# Reshaping a nanobody against an archaeal response regulator

The target is a response regulator transcription factor from Nitrosarchaeum sp., possibly just one domain of the protein.

Target sequence: MKILVIDDNKSINDMVCSYLNSEGHDVIGVNNGRSGLQMIKQKKFDLIILDLAMPDFSGNDIIDDLSQHELMKDNKIIVLTASEISVSEEDAIIKKGVKLLLRKPINPDELIMHVSSLNTKYAD

Starting nanobody: QVQLQESGGGLVQAGGSLRLSCAVSGIPLSRYDTYWYRQAPGKQRELVAIILRRGQTVYADSAKGRFTISRDNTKNTVYLQMDNLKPEDTAVYYCNARDGDDDYWGQGTQVTVSS

Here is the predicted structure of the unmutated complex.
Amino acid sequence: MKILVIDDNKSINDMVCSYLNSEGHDVIGVNNGRSGLQMIKQKKFDLIILDLAMPDFSGNDIIDDLSQHELMKDNKIIVLTASEISVSEEDAIIKKGVKLLLRKPINPDELIMHVSSLNTKYAD
Amino acid sequence: QVQLQESGGGLVQAGGSLRLSCAVSGIPLSRYDTYWYRQAPGKQRELVAIILRRGQTVYADSAKGRFTISRDNTKNTVYLQMDNLKPEDTAVYYCNARDGDDDYWGQGTQVTVSS
């Protein structure tokens, strides 16, 4: 799969990209929300792994922009975020079309298993 | 005090079935993602199945089509239904519940599948 990872934490971003590359995916990492949103609109990705807590332009800002432009249907999004979002916040994100919400910390085996479950080659 | 208690393990012949239970006290499972792991002697612990708090389920390739994870929030219990068991399924099975920083484990239940 072609995967975009959007997370401002460089260490986490590099680690996630490394895990997914080792599984044979084509992975691009970006470290800020605005660059991430531009990349989503300019290229087609099979999967987007998105952190919510980013400075200046958050993962929620990306979700809201995609939702307002009716682009959520065209994009498979896993949110990978630190714990402590409320139930109502989680519900809102899922209703906007996010496929999964996962919590940090996450180990490589768990992440790889979730990503494999969303492979569009098998779903189509 | 959070406690996870696995049960339902035992000795079964190949092709048989077992249902494991993970009864949980001290936390509401509806707020946690729950995992079944297993560890065979001399091997690394491996992830078998996941049920997210919202009810989505995911399986390892070795478990797909044979194992079913489920949760009963009213009994605060997670289950692993294991069908068509094989000798290579022999392991100690652990349940695990996580919510960000919280990471709770059971003591494990032995499953032994004889040929």
């Amino acid at each position: 799969m072609k995967i975009l990872v959007i997370d401002d934490n460089k260490s986490i971003n590099d680690m996630v990209c490394s895990y997914l590359n080792s599984e044979g995916h084509d992975v691009i990492g970006v470290n800020n929300g605005r660059s991430g949103l531009q990349m989503i609109k300019q290229k087609k990705f099979d999967l987007i792994i998105l952190d919510l807590a980013m400075p200046d332009f958050s993962g929620n800002d990306i979700i809201d922009d995609l939702s307002q432009h009716e682009l959520m249907k065209d994009n498979k999004i896993i949110v990978l975020t630190a714990s402590e979002i409320s139930v109502s916040e989680e519900d809102a994100i899922i209703k906007k079309g996010v496929k999964l919400l996962l919590r940090k910390p996450i180990n490589p085996d768990e992440l790889i298993m979730h990503v494999s479950s969303l492979n569009t080659k098998y779903a189509d | 005090q959070v406690q996870l208690q696995e049960s339902g393990g035992g000795l079964v012949q190949a092709g048989g079935s077992l249902r494991l239970s993970c009864a949980v006290s001290g936390i509401p499972l509806s707020r946690y993602d729950t995992y079944w792991y297993r560890q065979a002697p001399g091997k690394q612990r491996e992830l078998v199945a996941i049920i997210l708090r919202r009810g989505q389920t995911v399986y390892a390739d070795s478990a797909k089509g044979r194992f079913t994870i489920s949760r009963d929030n009213t009994k605060n219990t997670v289950y692993l239904q294991m069908d068509n068991l094989k000798p290579e399924d022999t392991a100690v099975y652990y349940c695990n519940a996580r919510d960000g920083d919280d990471d709770y484990w059971g003591q494990g239940t032995q499953v032994t599948v004889s040929s």

The site spans two target helices, one bearing E90 and I94 and the other E110, M113 and H114, plus the strand from L100 to R103 and the loop after it. Numbering is sequential along each chain, without an antibody scheme.

Structures and effects on binding all come from computer prediction, and none is measured. Each trial alters the template, the best design so far. Edited residues always belong to the nanobody.

## Trial 1

In CDR2, R53 rests against the target's R103 despite their like charges, while D99 in CDR3 forms a salt bridge with it. What does R53S/D99Y do?

Predicted binding is reduced, and the nanobody has no reliable placement. Losing the salt bridge may outweigh any relief from repulsion, though either edit could be responsible. The starting design remains the template.

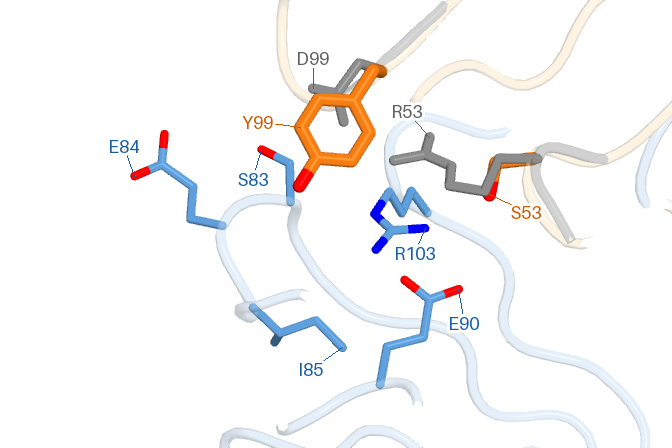
R53S/D99Y, overlaid on the earlier pose near target E90 and R103, with old side chains gray, new ones orange and target residues blue. Each close-up shows one of several predicted models, with close polar atoms joined by dashes; the text follows the consensus of the predictions, so the two can differ.

## Trial 2

Within CDR2, L52 lies against target L102 and H114, and Y59 grazes M113. How does L52Q/Y59W fare?

It is a poorer predicted binder and is dropped. Its position on the target is uncertain; a polar amide may suit L102 badly, but the bulky tryptophan could also matter.

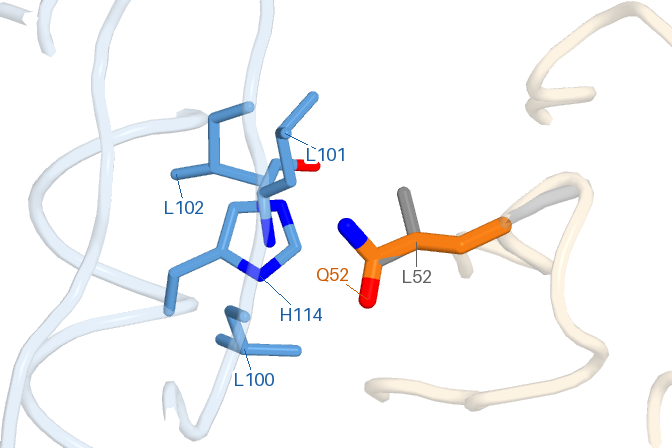
L52Q, overlaid on the earlier pose beside target L102 and H114.

## Trial 3

R31 in CDR1 brushes target V87, and R98 in CDR3 makes a salt bridge with E110. What follows from R31G/R98K?

The pair comes out behind in the prediction, so the template stands. No dependable pose emerges. Lysine keeps the charge without arginine's reach, and glycine may loosen CDR1, but their effects cannot be separated.

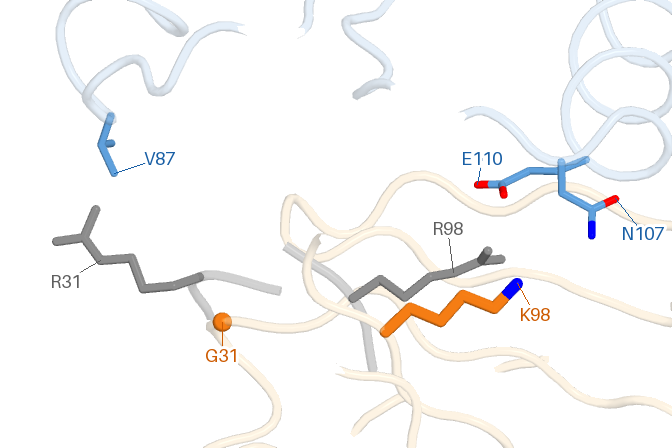
R31G/R98K with target V87, N107 and E110.

## Trial 4

T34 in CDR1 has no lasting contact with the target. Does removing a methyl group, with T34S, matter?

Predicted binding is improved, and T34S enters the template. Serine makes no stable contact either, so the contacts leave this gain unexplained.

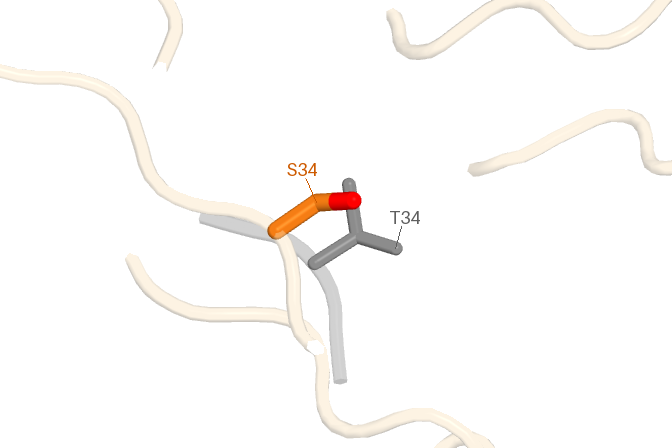
T34S, with no target residue close enough to draw.

## Trial 5

Y35 in CDR1 leans on target E110 and hydrogen-bonds to it, while D99 now only skims S83 and R103. What about Y35E/D99K?

This is predicted to be very damaging and is discarded. The binding mode becomes unclear. Each edit brings a charge near a like one, glutamate by E110 and lysine by R103, so either could repel.

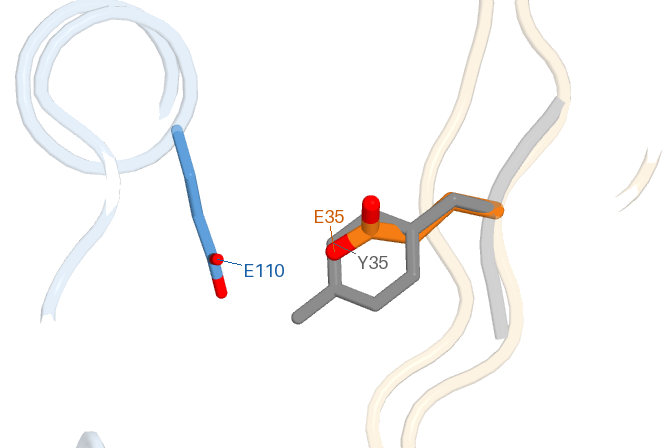
Y35E, overlaid on the earlier pose next to target E110.

## Trial 6

Neither Y32 in CDR1 nor D101 in CDR3 touches the target consistently. What happens when Y32W/D101E enlarges both?

The variant comes out ahead in the prediction and becomes the template. W32 still has no regular partner, but E101 settles against target P105. The extra methylene may supply useful reach, although the gain belongs to the pair.

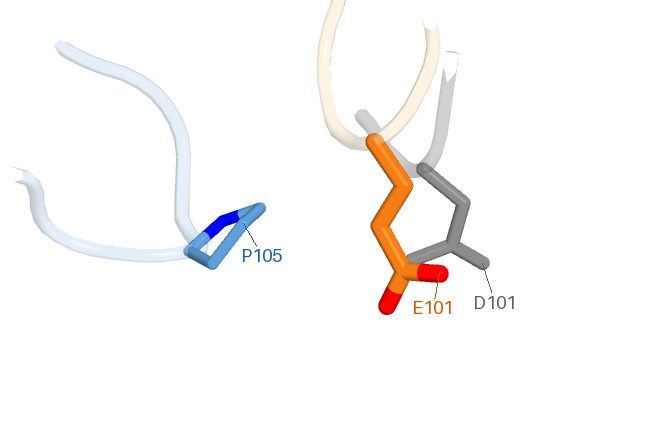
D101E beside target P105.

## Trial 7

L52 sits against target L102 and H114. How does L52F, still hydrophobic but aromatic, compare?

Predicted binding is sharply reduced, and leucine stays. With no trustworthy pose to inspect, one plausible reading is that the rigid ring does not fit leucine's space.

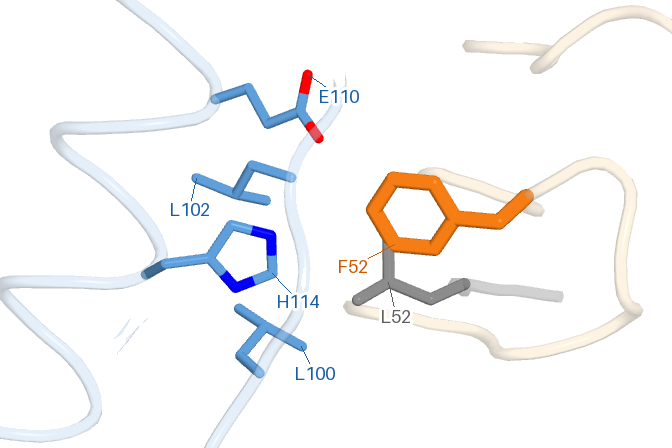
L52F among target L100, L102, E110 and H114.

## Trial 8

R54 in CDR2 stretches across target E90 and I94 and forms a salt bridge with D91. What does R54S bring?

It is a much poorer predicted binder and is set aside. The complex has no settled arrangement. Serine is probably too short to engage this acidic helix well.

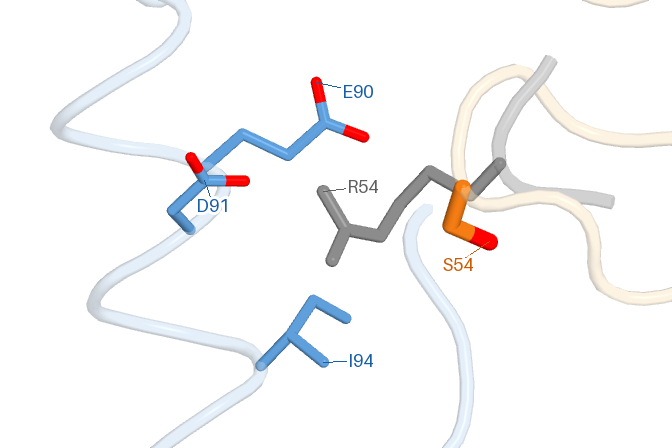
R54S facing target E90, D91 and I94.

## Trial 9

D103 in CDR3 has no persistent target contact. What is the effect of removing its charge with D103Q?

The edit is predicted to be advantageous and is carried forward. Glutamine finds no steady partner either. Less negative charge might suit an acidic target, but no contact accounts for the result.

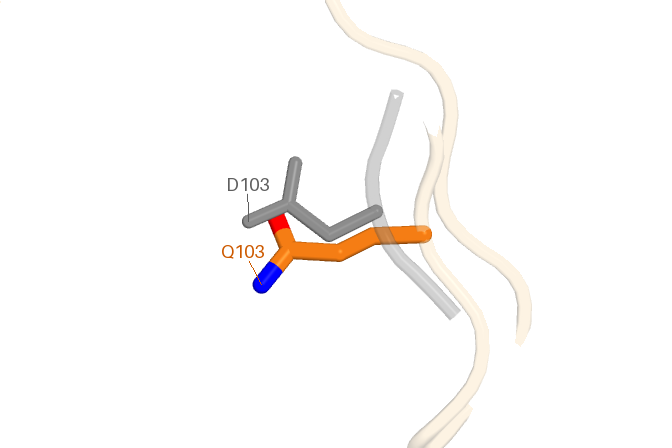
D103Q, with no target residue within drawing distance.

## Trial 10

Y35 offers target E110 both a ring and a hydrogen bond. Where does Y35L leave the design?

It falls far behind in the prediction, so tyrosine remains. L35 holds no stable contact, and the nanobody's L52 also loses its packing against target L102. This suggests that Y35 helps seat the wider interface.

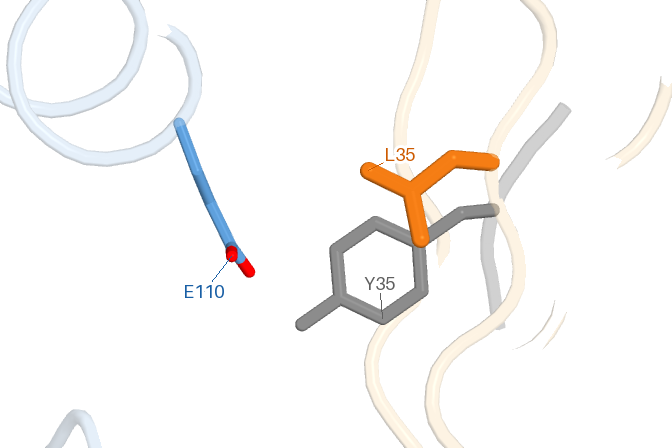
Y35L near target E110.

## Trial 11

R54 contacts target E90, D91 and I94, while V58, also in CDR2, rests on M113, H114 and S117. How does R54N/V58T do?

It is a better predicted binder, and both edits join the template. N54 gives up the salt bridge but lies against E90 and hydrogen-bonds to it. T58 keeps contact with M113 and H114 and adds a hydrogen bond to H114. The nanobody's Q56 gains another, to the backbone of target K99. These bonds plausibly repay the lost contacts, though neither edit can be credited alone.

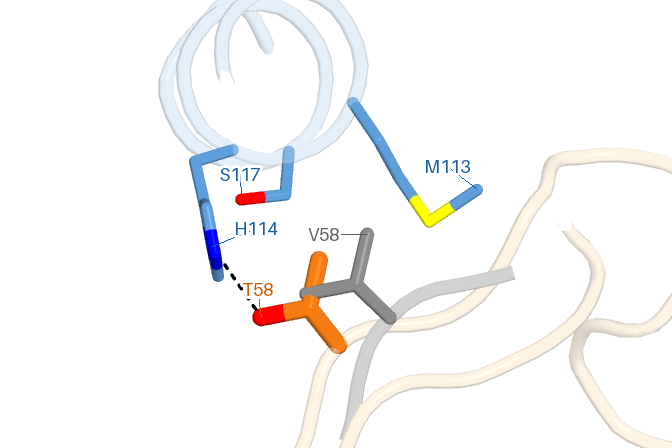
V58T against target M113, H114 and S117.

## Trial 12

N54 touches target E90 and donates a hydrogen bond to it. What changes with N54T?

Predicted binding is reduced, so asparagine is retained. Threonine still meets E90, but the hydrogen bond is gone, probably because its hydroxyl sits closer to the backbone than asparagine's amide does.

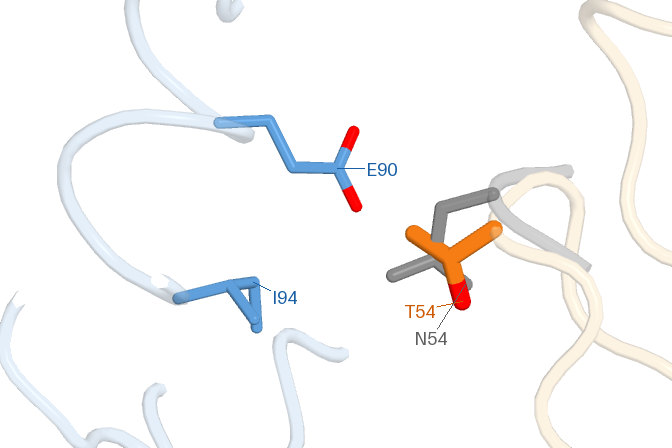
N54T with target E90 and I94.

## Trial 13

I50 in CDR2 nestles against target E110, M113 and H114. Does the switch to its isomer, I50L, make a difference?

The variant comes out behind in the prediction and is not kept. L50 touches the same residues, yet neighbouring L52 loses contact with H114. The different branching seems to disturb how the two side chains pack together.

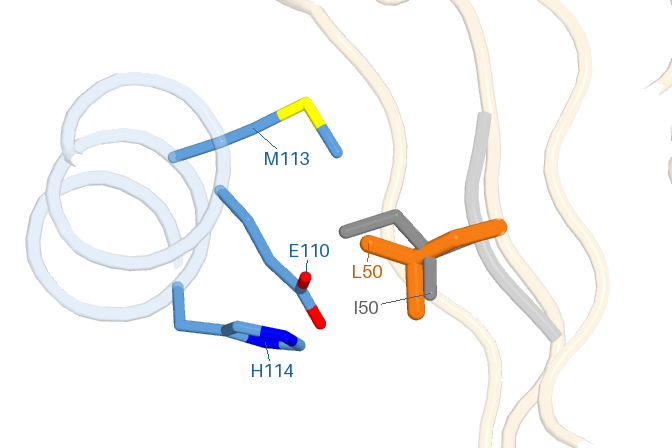
I50L against target E110, M113 and H114.

## Trial 14

Y59 grazes target M113, and G100 in CDR3 just reaches K104 and P105. What comes of Y59L/G100I?

The result is a poorer predicted binder, leaving the template as it is. L59 still only brushes M113. I100 presses against target R103, while the nanobody's E101 loses P105. Replacing flexible glycine may reshape CDR3, though Y59L could contribute.

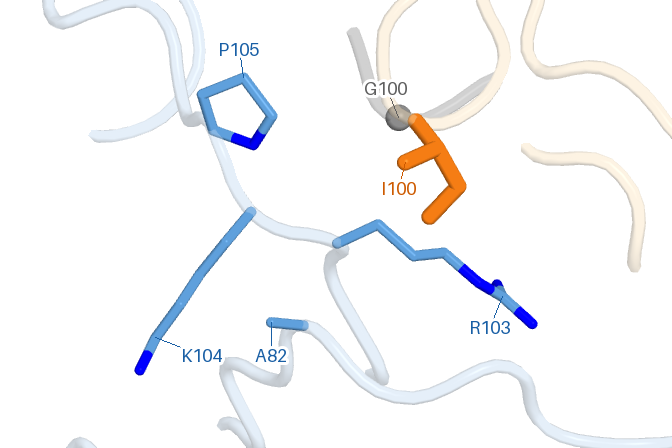
G100I near target R103, K104 and P105.

## Trial 15

Y35 and N54 hydrogen-bond to target E110 and E90, respectively. How does Y35L/N54S perform?

Predicted binding is greatly reduced, and the pair is rejected. No convincing pose is found. Both hydrogen bonds are probably at stake, but Y35L alone already brings a large loss, so serine's share is unknown.

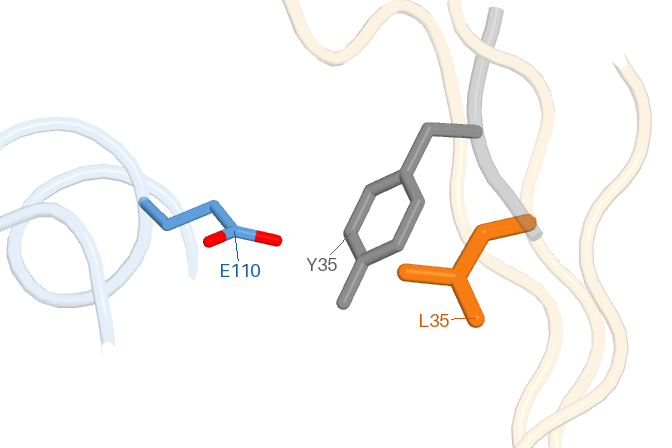
Y35L beside target E110.

## Trial 16

N54 bonds to target E90, and R98 now hydrogen-bonds to the backbone of P105. What do the aromatic rings of N54F/R98W do?

They are predicted to be highly damaging together, and neither is adopted. The docking becomes uncertain. Phenylalanine cannot donate a hydrogen bond, and tryptophan may crowd the target's loop; either could explain the loss.

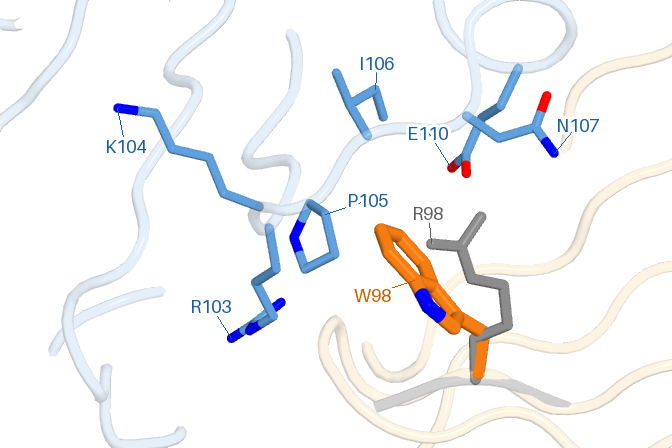
R98W, overlaid on the earlier pose near target P105, N107 and E110.

## Trial 17

L52 still rests on target L102 and H114. What does L52Q do on its own?

It comes out far behind in the prediction, so L52 stays. The nanobody shifts: Q52 hydrogen-bonds to the backbone of target L101, and the nanobody's R53 meets target V87. A new polar bond apparently cannot replace leucine's hydrophobic fit.

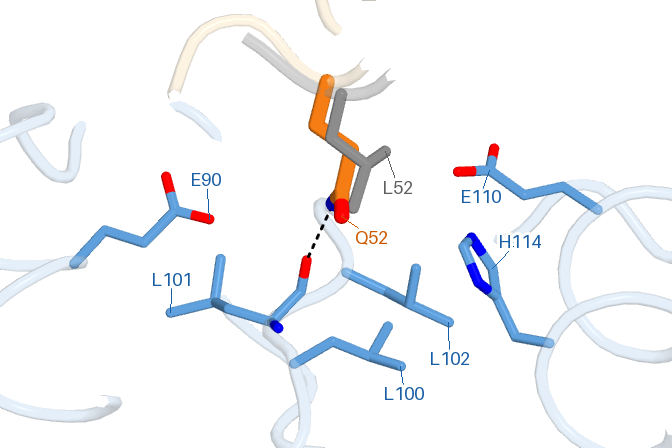
L52Q with target L101, L102 and H114.

## Trial 18

R53 lies against target R103, two positive charges side by side. What happens with the uncharged R53I?

Predicted binding is strongly reduced, and the edit is dropped. Isoleucine scarcely reaches R103, and the nanobody's D33 ends up near the like-charged target E110. Arginine's contact may be worth more than its repulsion costs.

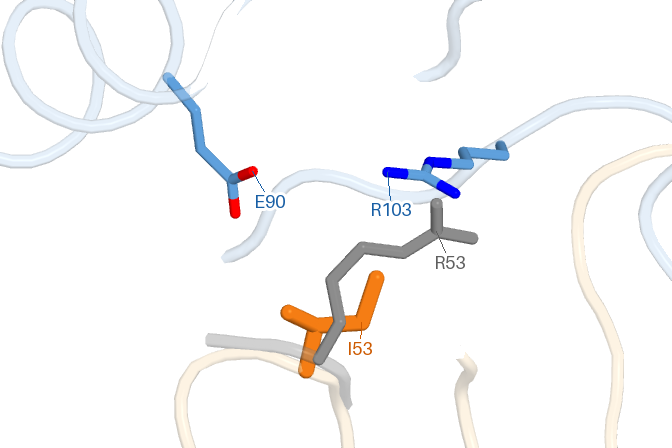
R53I near target E90 and R103.

## Trial 19

With R53 again resting on target R103, how does the aromatic R53Y compare?

It is a far poorer predicted binder, and R53 is kept. Y53 touches R103 and E90 and hydrogen-bonds to E90, while the nanobody's D33 and D99 gain salt bridges to R103. These favorable-looking contacts do not explain the loss, and they show that packing against R103 is not enough.

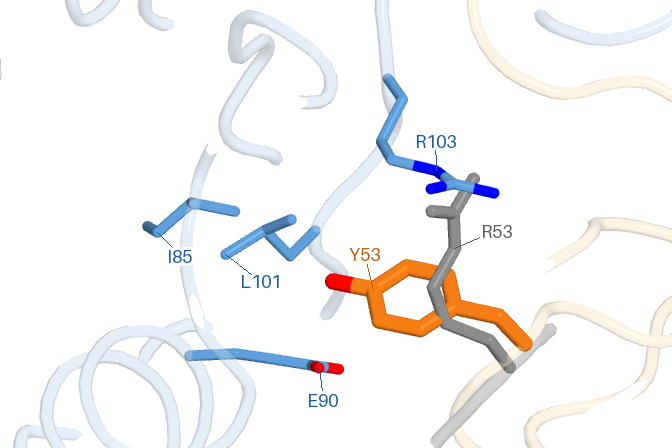
R53Y among target I85, E90, L101 and R103.

## The resulting design

The best design is the template from trial 11, carrying Y32W/T34S/R54N/V58T/D101E/D103Q. It is a far better predicted binder than the start, with a confidently modelled interface.

Final sequence: QVQLQESGGGLVQAGGSLRLSCAVSGIPLSRWDSYWYRQAPGKQRELVAIILRNGQTTYADSAKGRFTISRDNTKNTVYLQMDNLKPEDTAVYYCNARDGEDQYWGQGTQVTVSS

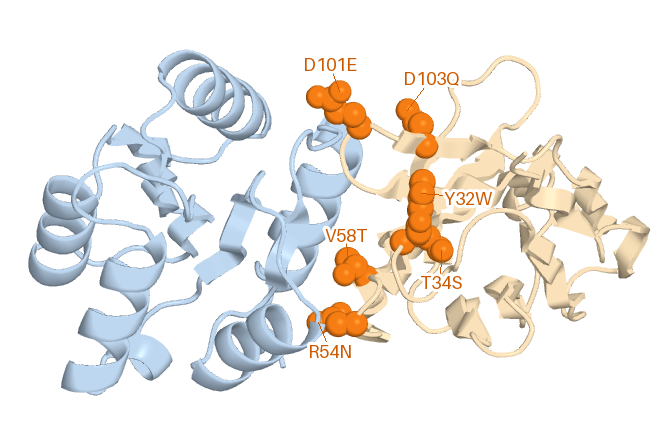
The whole final complex, target pale blue and nanobody pale orange, with side chains that differ from the start as orange spheres.

## What this target wants

The predictions favor a closely fitted hydrophobic core. The nanobody's I50 and L52, alongside the untested framework residue L47, cover target L102, E110, M113 and H114. Shape matters here: leucine at 50 and phenylalanine or glutamine at 52 all lower predicted binding.

Around that core, they favor well-placed hydrogen-bond donors on the nanobody: Y35 for target E110, N54 for E90, T58 for H114, Q56 for the K99 backbone and R98 for the P105 backbone. The support for N54 and T58 is partly shared, and R98 is only ever replaced alongside another edit.

The models also prefer arginine at nanobody position 53, despite the neighbouring target R103. E101, which reaches target P105, is favored together with W32, and S34 and Q103 help the prediction without steady contacts.

The predictions argue against leucine at 35, serine or threonine at 54, and isoleucine or tyrosine at 53. Less certainly, they discourage an acid facing target E110 and bulk at nanobody positions 98 and 100.